# A helical minibinder against a TfoX/Sxy family protein

The starting design was a 94-residue helical minibinder that lay with its second and third helices, and the loop between them, against a TfoX/Sxy family DNA transformation protein from Microbacteriaceae. All structures and effects described here came from structure prediction, and no binding was measured.

Target sequence: MTCALAEVVNIGPRLAAGLRGIGIDDLEELRREGAMPVWERLRRVDSFDCVHSLLALEGAIQGVRWHLLPVERRTELADFARRRNS

Starting design: MSIEERAEEIADRELASRIGDRPKSGLSKEEMVEIAYEILDKYDDEISGVVSSDESLERILVNGDEFLKSLSVSEFVEIMRRLLRRIVRRRLAQ

Backbone model:
Amino acid sequence: MTCALAEVVNIGPRLAAGLRGIGIDDLEELRREGAMPVWERLRRVDSFDCVHSLLALEGAIQGVRWHLLPVERRTELADFARRRNS
Amino acid sequence: MSIEERAEEIADRELASRIGDRPKSGLSKEEMVEIAYEILDKYDDEISGVVSSDESLERILVNGDEFLKSLSVSEFVEIMRRLLRRIVRRRLAQ
């Protein structure tokens, strides 16, 4: 079942607009592409260059609040974001 | 009034409303974590762009339960107040 982005966990109005701006229109599409590739495209739109956006996307894919992701996964995502922002 | 002064007033009010009337010493470690996440959830859209130079925000995002519980209430209040001021300033600047 496809959910409107603004109704998906972790995705507020600004992040939803950013995702639509890069052609991601619903949760199914987000899941298919994955959090890291989507975030790399997204970080060129507005100020989506922070690790929080990446955590939000991964949590949305898994259906959980971003702070409920395992610490190991959040650390991995933070390392990925840091490498891209350095 | 400057954006910084407005952000300070809003951030102080926001934090005070979540702590309530109880003494700071009555705030449990679990409540500190809950308050932090409620604030970050409210301002999900504004957190981007604050993170890159604030070690405490990244620590909260990555391992907040452990980090926040390691703080005294005074440390928690000071960190959250500083973060909220920056986040609210970002919202006001948009």
């Amino acid at each position: 079942m496809t959910c409107a982005l603004a109704e998906v966990v972790n995705i507020g109005p600004r992040l939803a607009a950013g995702l639509r701006g890069i052609g991601i229109d619903d949760l199914e599409e987000l899941r298919r592409e994955g959090a890291m590739p989507v975030w790399e495209r997204l970080r060129r739109v507005d100020s989506f260059d922070c690790v929080h956006s990446l955590l939000a996307l991964e949590g949305a894919i898994q259906g959980v609040r971003w702070h409920l992701l395992p610490v190991e996964r959040r650390t991995e995502l933070a390392d990925f974001a840091r490498r891209r922002n350095s | 009034m400057s954006i910084e002064e407005r952000a300070e007033e809003i951030a102080d009010r926001e934090l005070a409303s979540r702590i309530g009337d109880r003494p700071k010493s009555g705030l449990s470690k679990e409540e500190m974590v809950e308050i932090a996440y409620e604030i970050l959830d409210k301002y999900d859209d504004e957190i981007s762009g604050v993170v890159s130079s604030d070690e405490s925000l990244e620590r909260i995002l990555v391992n907040g339960d452990e980090f926040l519980k390691s703080l005294s209430v005074s440390e928690f209040v000071e960190i959250m107040r500083r973060l909220l001021r920056r986040i609210v300033r970002r919202r006001l600047a948009q």

Along binder helix 2, Tyr37, Leu40 and Asp41 met the target's Arg65, Trp66 and His67. Further on, Asp44 and Ile47 touched target His52, and Asp45 hydrogen-bonded to the backbone of target Arg14 and Leu15. The loop passed over target Cys50 and Ser53, while helix 3 reached the target's Trp66, Arg74, Thr75 and Arg82.

## The face of helix 2

Tyr37→Ser + Asp45→Trp made a far poorer predicted binder than the starting design. Tyr37 had rested on target Trp66 and His67, and Asp45 had bonded to the backbone at Arg14 and Leu15. The variant could not be placed reliably, so either the lost ring or the bulky replacement for a carboxylate may have been responsible.

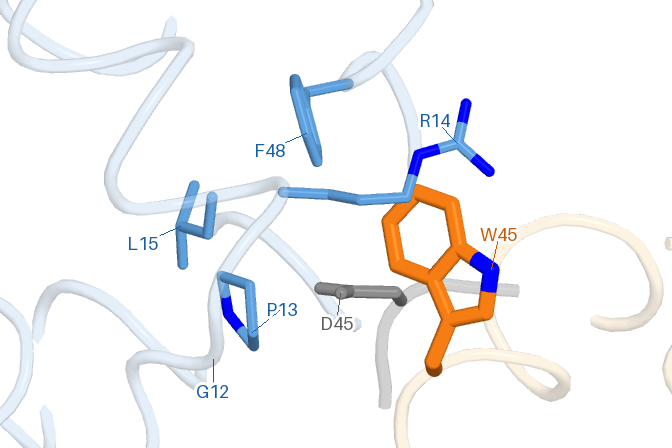
Asp45→Trp near target Gly12, Pro13, Arg14 and Leu15, with the old side chain gray, the new one orange and target residues blue. Here and below, any dashes link polar atoms that lie close in one sampled model; the text follows the consensus of the predictions, so the two can differ.

With Tyr37→Glu + Asp41→Asn + Asp44→Lys, predicted affinity was again much lower, and no dependable binding mode emerged. These mutations removed the ring at 37, the charge that paired with target Arg65 and a hydrogen-bond partner of His52. Adding lysine to a face that met arginine may have compounded those losses.

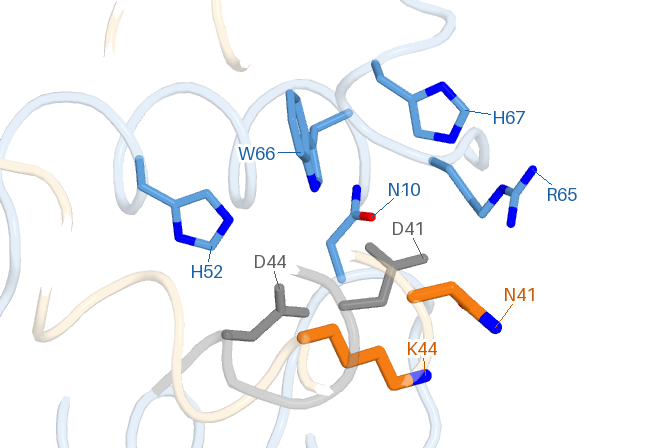
Asp44→Lys and Asp41→Asn beside target Asn10, His52, Arg65 and Trp66.

## The loop and its flanking helices

Ser48→Phe improved the modelled interface. Serine had offered a hydrogen bond to target Ser53, whereas the ring nestled among the target's Leu15, Ser47, Phe48, His52 and Ser53. Covering this partly nonpolar patch was apparently worth more than the polar contact. This variant became the parent sequence.

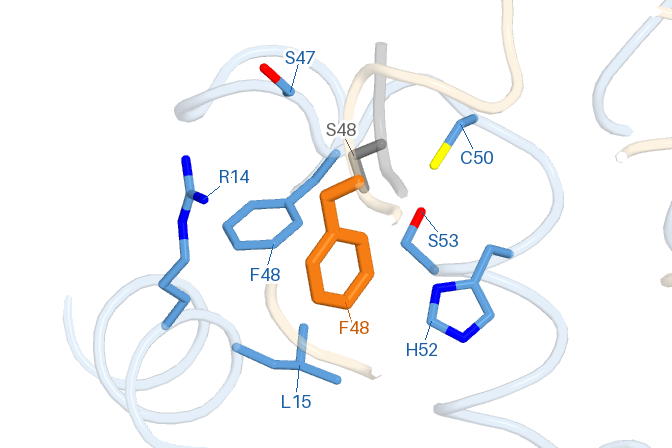
Ser48→Phe among target Leu15, Ser47, Phe48, His52 and Ser53.

Leu40→Met left predicted affinity essentially unchanged and was not retained. Both hydrophobic side chains leaned on target Trp66. New contacts elsewhere, from binder Phe48 to target Ala56 and binder Leu61 to target Val51, brought no evident benefit.

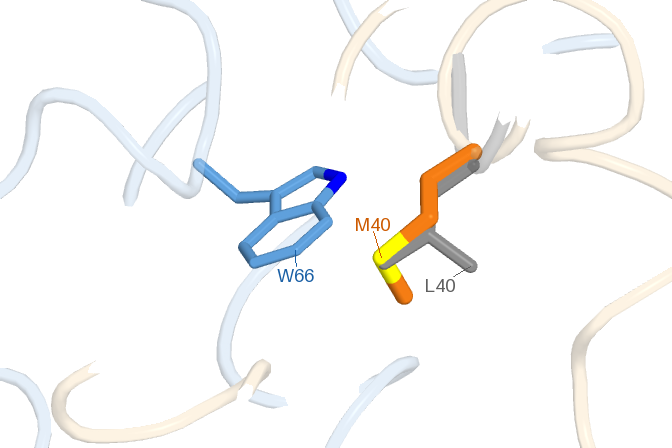
Leu40→Met against target Trp66.

Ile47→Leu + Gly49→Asn + Leu61→Tyr gave a poorer predicted binder. Leu47 stayed on target His52, and position 49 remained peripheral. Tyr61 kept leucine's contacts while adding packing against target Val51 and Leu55 and a hydrogen bond to His52, but binder Asp45 slipped off target Gly12. The extra contacts did not yield a better design, and the cost could not be assigned to one mutation.

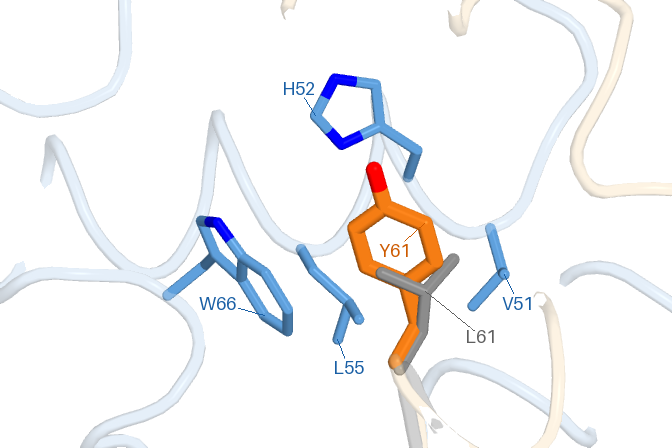
Leu61→Tyr beside target Val51, His52, Leu55 and Trp66.

The modelled interface deteriorated sharply with Asp44→Tyr + Phe48→Leu + Gly49→Pro. Tyr44 lay against target His52 without aspartate's hydrogen bond. Leu48 still reached the target's Phe48 and Ser53 but lost Leu15, Ser47 and His52, suggesting that it underfilled the site. Pro49 touched target Ser47 and may also have constrained the loop.

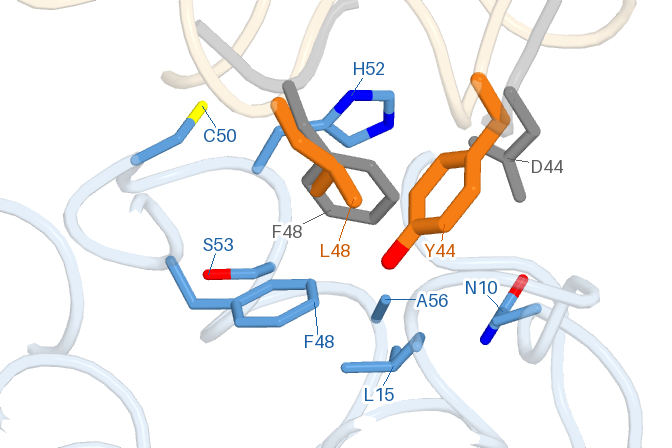
Phe48→Leu and Asp44→Tyr near target Leu15, Phe48, His52 and Ser53.

For Tyr37→Lys + Asp44→Gln, predicted affinity was lower. Lys37 kept contact with target His67 but not Trp66, and the longer Gln44 gave up the hydrogen bond to His52 to lie against target Asn10. Either loss could have mattered, as could the more positive charge of the helix.

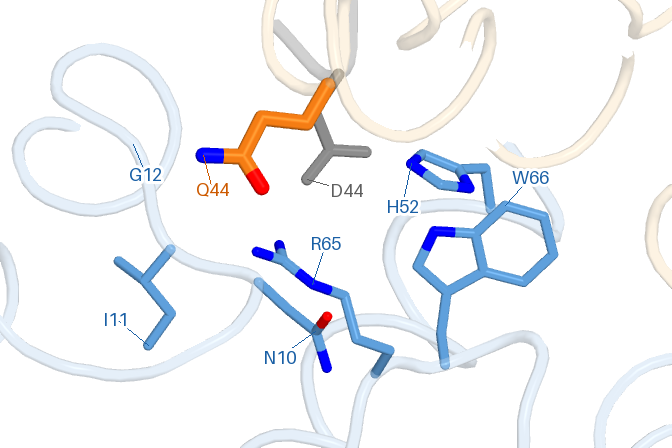
Asp44→Gln with target Asn10, His52, Arg65 and Trp66.

## The C-terminus and the Arg14 edge

Gln94→Glu made no appreciable difference to predicted affinity, so the parent sequence stood. Glutamine had only grazed target Arg14, and glutamate formed a salt bridge with it. An exposed ion pair at a chain end probably gains little, since water competes for both charges.

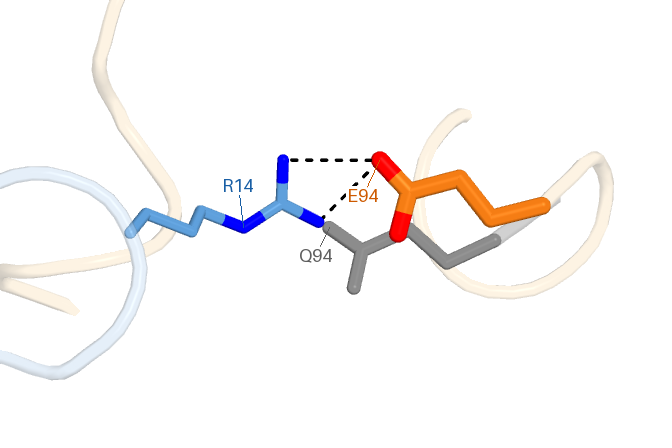
Gln94→Glu next to target Arg14.

## The loop and the ends of helix 3

Phe48→Met + Val62→Met produced a much poorer predicted binder, whose position on the target was uncertain. A flexible chain had replaced the ring that spanned target Leu15 and His52. Val62 had packed against target Thr75 and bonded to Arg74 through its backbone, an arrangement that a longer side chain might also have disturbed.

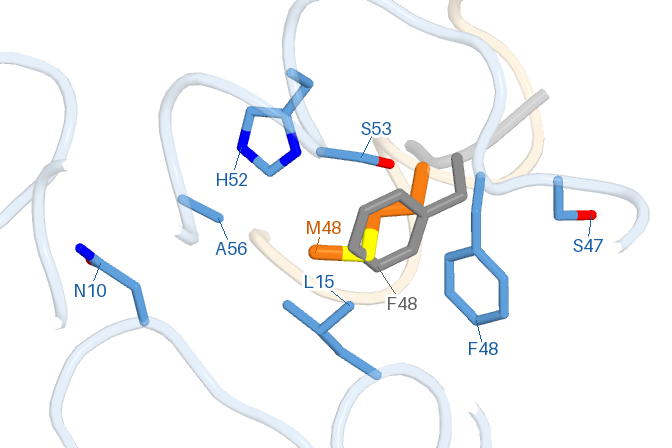
Phe48→Met near target Leu15, Phe48, His52 and Ser53.

Predicted affinity was also far lower for Asp45→Gly + Phe48→Leu + Glu58→Lys, which likewise lacked a trustworthy pose. The variant removed the carboxylate at target Arg14, shrank the loop's hydrophobic side chain and reversed the charge that had paired with target Arg82. Any of these could have contributed.

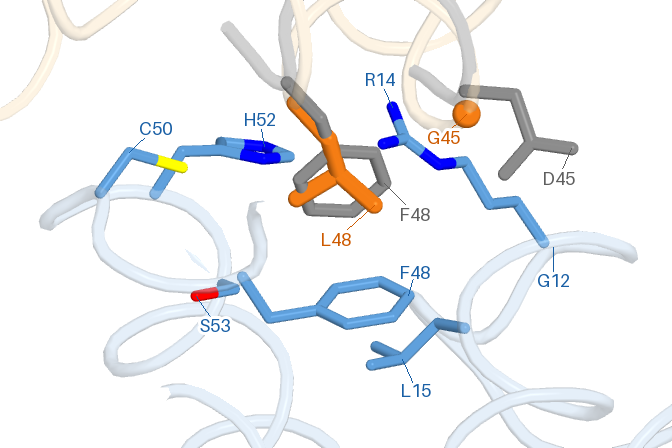
Phe48→Leu and Asp45→Gly beside target Gly12, Arg14, Leu15 and His52.

Phe48→Ala + Asn63→Gly caused a large deterioration in the modelled interface. Ala48 merely brushed target Arg14, Ser47 and Cys50, leaving the ring's site largely empty. Gly63 lost asparagine's packing on target Val71 and hardly reached Arg74. The result fitted a need for bulk at 48, though it did not isolate one.

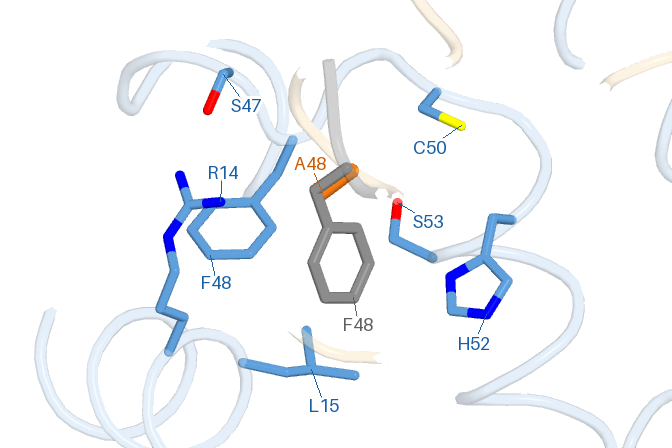
Phe48→Ala with target Arg14, Leu15, Ser47, Cys50 and His52.

## Helix 2 between Trp66 and Arg14

Leu40→Met + Tyr43→Asn + Ile47→Leu was a better predicted binder and became the parent sequence. Met40 and Leu47 kept their predecessors' contacts with target Trp66 and His52, and position 43 had no persistent partner before or after. Binder Phe48 gained target Ala56, but that had also happened with Met40 alone, to no effect. The contacts therefore left the gain unexplained.

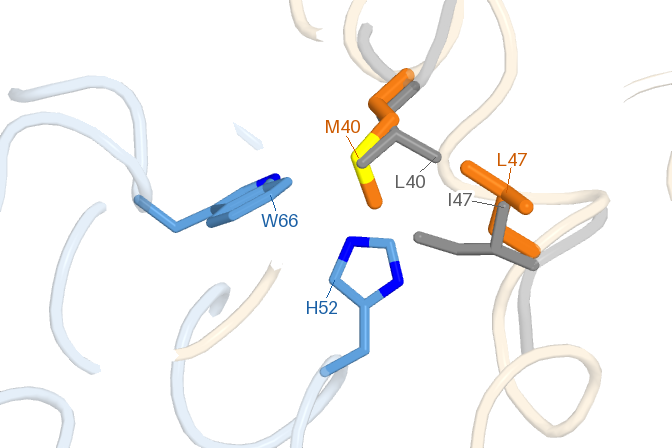
Leu40→Met and Ile47→Leu against target Trp66 and His52.

With Asp44→Asn + Ser53→Gly, predicted affinity was higher still, and both mutations were carried forward. In the parent sequence, Asp44 had hydrogen-bonded to target His52 and Trp66 and paired with Arg65. Asn44 instead bonded to the backbone of target Asn10, a suitable partner for an amide, which can donate as well as accept. Binder position 53 made no lasting target contact either way, but glycine might have eased the loop, so the credit could not be divided.

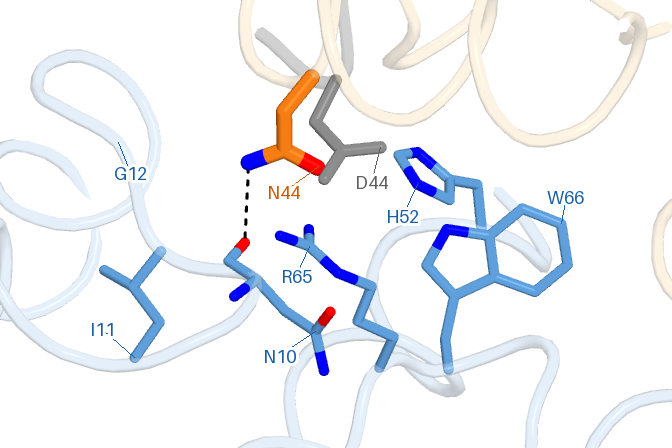
Asp44→Asn among target Asn10, Gly12, His52, Arg65 and Trp66.

Tyr37→His alone made a far poorer predicted binder. Both rings lay against target His67, so the local contacts offered little explanation. Elsewhere, binder Leu61 lost target Val51 and binder Asn63 lost Val71, while Asn44 gained a hydrogen bond to Trp66 and binder Phe48 reached Arg14. The smaller, more polar ring may have changed how the whole binder sat.

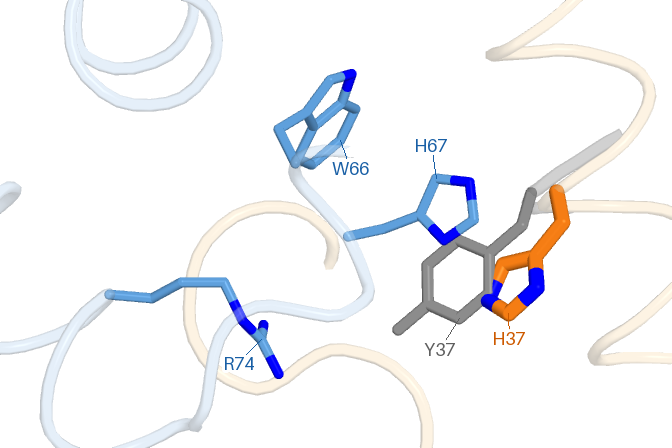
Tyr37→His near target Trp66, His67 and Arg74.

The modelled interface deteriorated greatly with Asn44→Leu + Asp45→Gly. Leu44 touched target Asn10 but could not replace the amide's hydrogen bond. Gly45 kept its own backbone bond to target Arg14, yet lost the side-chain bond and the packing along Gly12, Pro13 and Arg14. New contacts from binder Tyr37 and Asp41 to target Trp66 did not compensate.

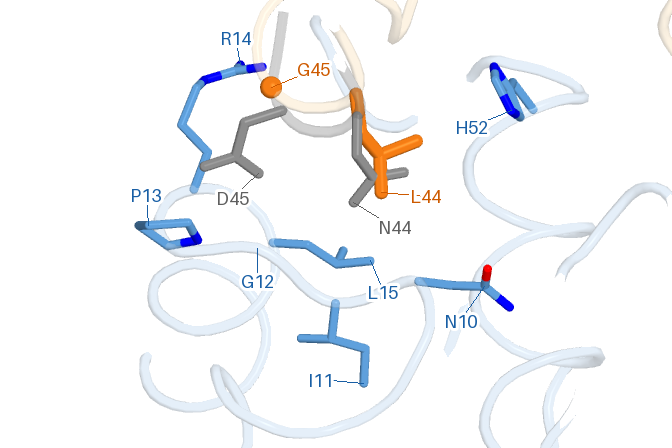
Asp45→Gly and Asn44→Leu along target Asn10, Gly12, Pro13 and Arg14.

Glu46→Ile + Gly49→Asn gave much lower predicted affinity and no convincing placement. Glu46 had only skimmed target Arg14, and Gly49 target Ser47 and Cys50, so direct contacts accounted for little. Losing a negative charge near arginine, or glycine's backbone freedom in the loop, were plausible causes.

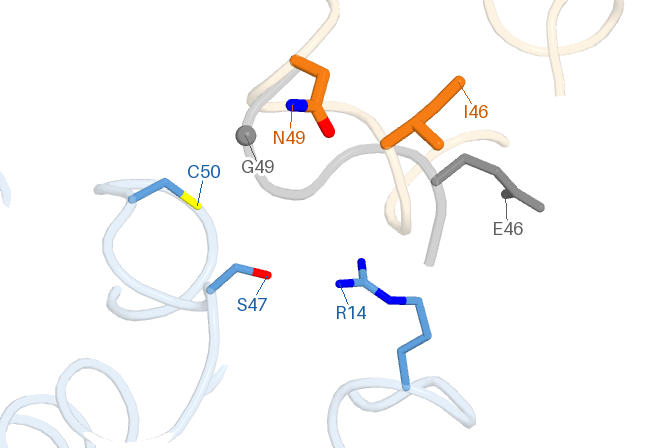
Gly49→Asn and Glu46→Ile near target Arg14, Ser47 and Cys50.

## The interface as a whole

The best design combined Leu40→Met + Tyr43→Asn + Asp44→Asn + Ile47→Leu + Ser48→Phe + Ser53→Gly. It was a far better predicted binder than the starting design, with a confidently modelled interface.

Final design: MSIEERAEEIADRELASRIGDRPKSGLSKEEMVEIAYEIMDKNNDELFGVVSGDESLERILVNGDEFLKSLSVSEFVEIMRRLLRRIVRRRLAQ

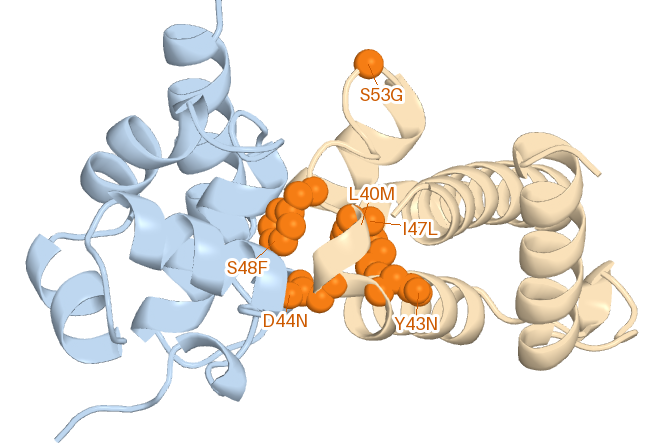
The final complex, with the target pale blue, the binder pale orange and side chains that differ from the start as orange spheres.

The predictions most clearly favored phenylalanine at binder position 48, over the target's Leu15, Phe48, His52 and Ser53, and tyrosine at 37, against His67. Both preferences were supported by single mutations, and every variant that replaced either ring fared worse.

Around these rings, the favored design used aliphatic side chains: methionine or leucine at 40 on target Trp66, leucine at 47 on His52, and leucine at 61 against Val51, His52 and Trp66. Binder Val62 and Asn63 covered target Thr75 and Val71, while the backbones of 61 and 62 bonded to Arg74. Acids faced the target's other interface arginines, with Asp41 at Arg65, Glu58 at Arg82 and Asp45 at the backbone of Arg14. Position 44 did best with a short polar side chain, ultimately asparagine bonded to the backbone of target Asn10.

On the less direct evidence of combined mutations, the predictions argued against lysine on this face, long or hydrophobic side chains at 44, and replacing Asp45 or Gly49. They gave no appreciable reward for an extra salt bridge at the binder's C-terminus.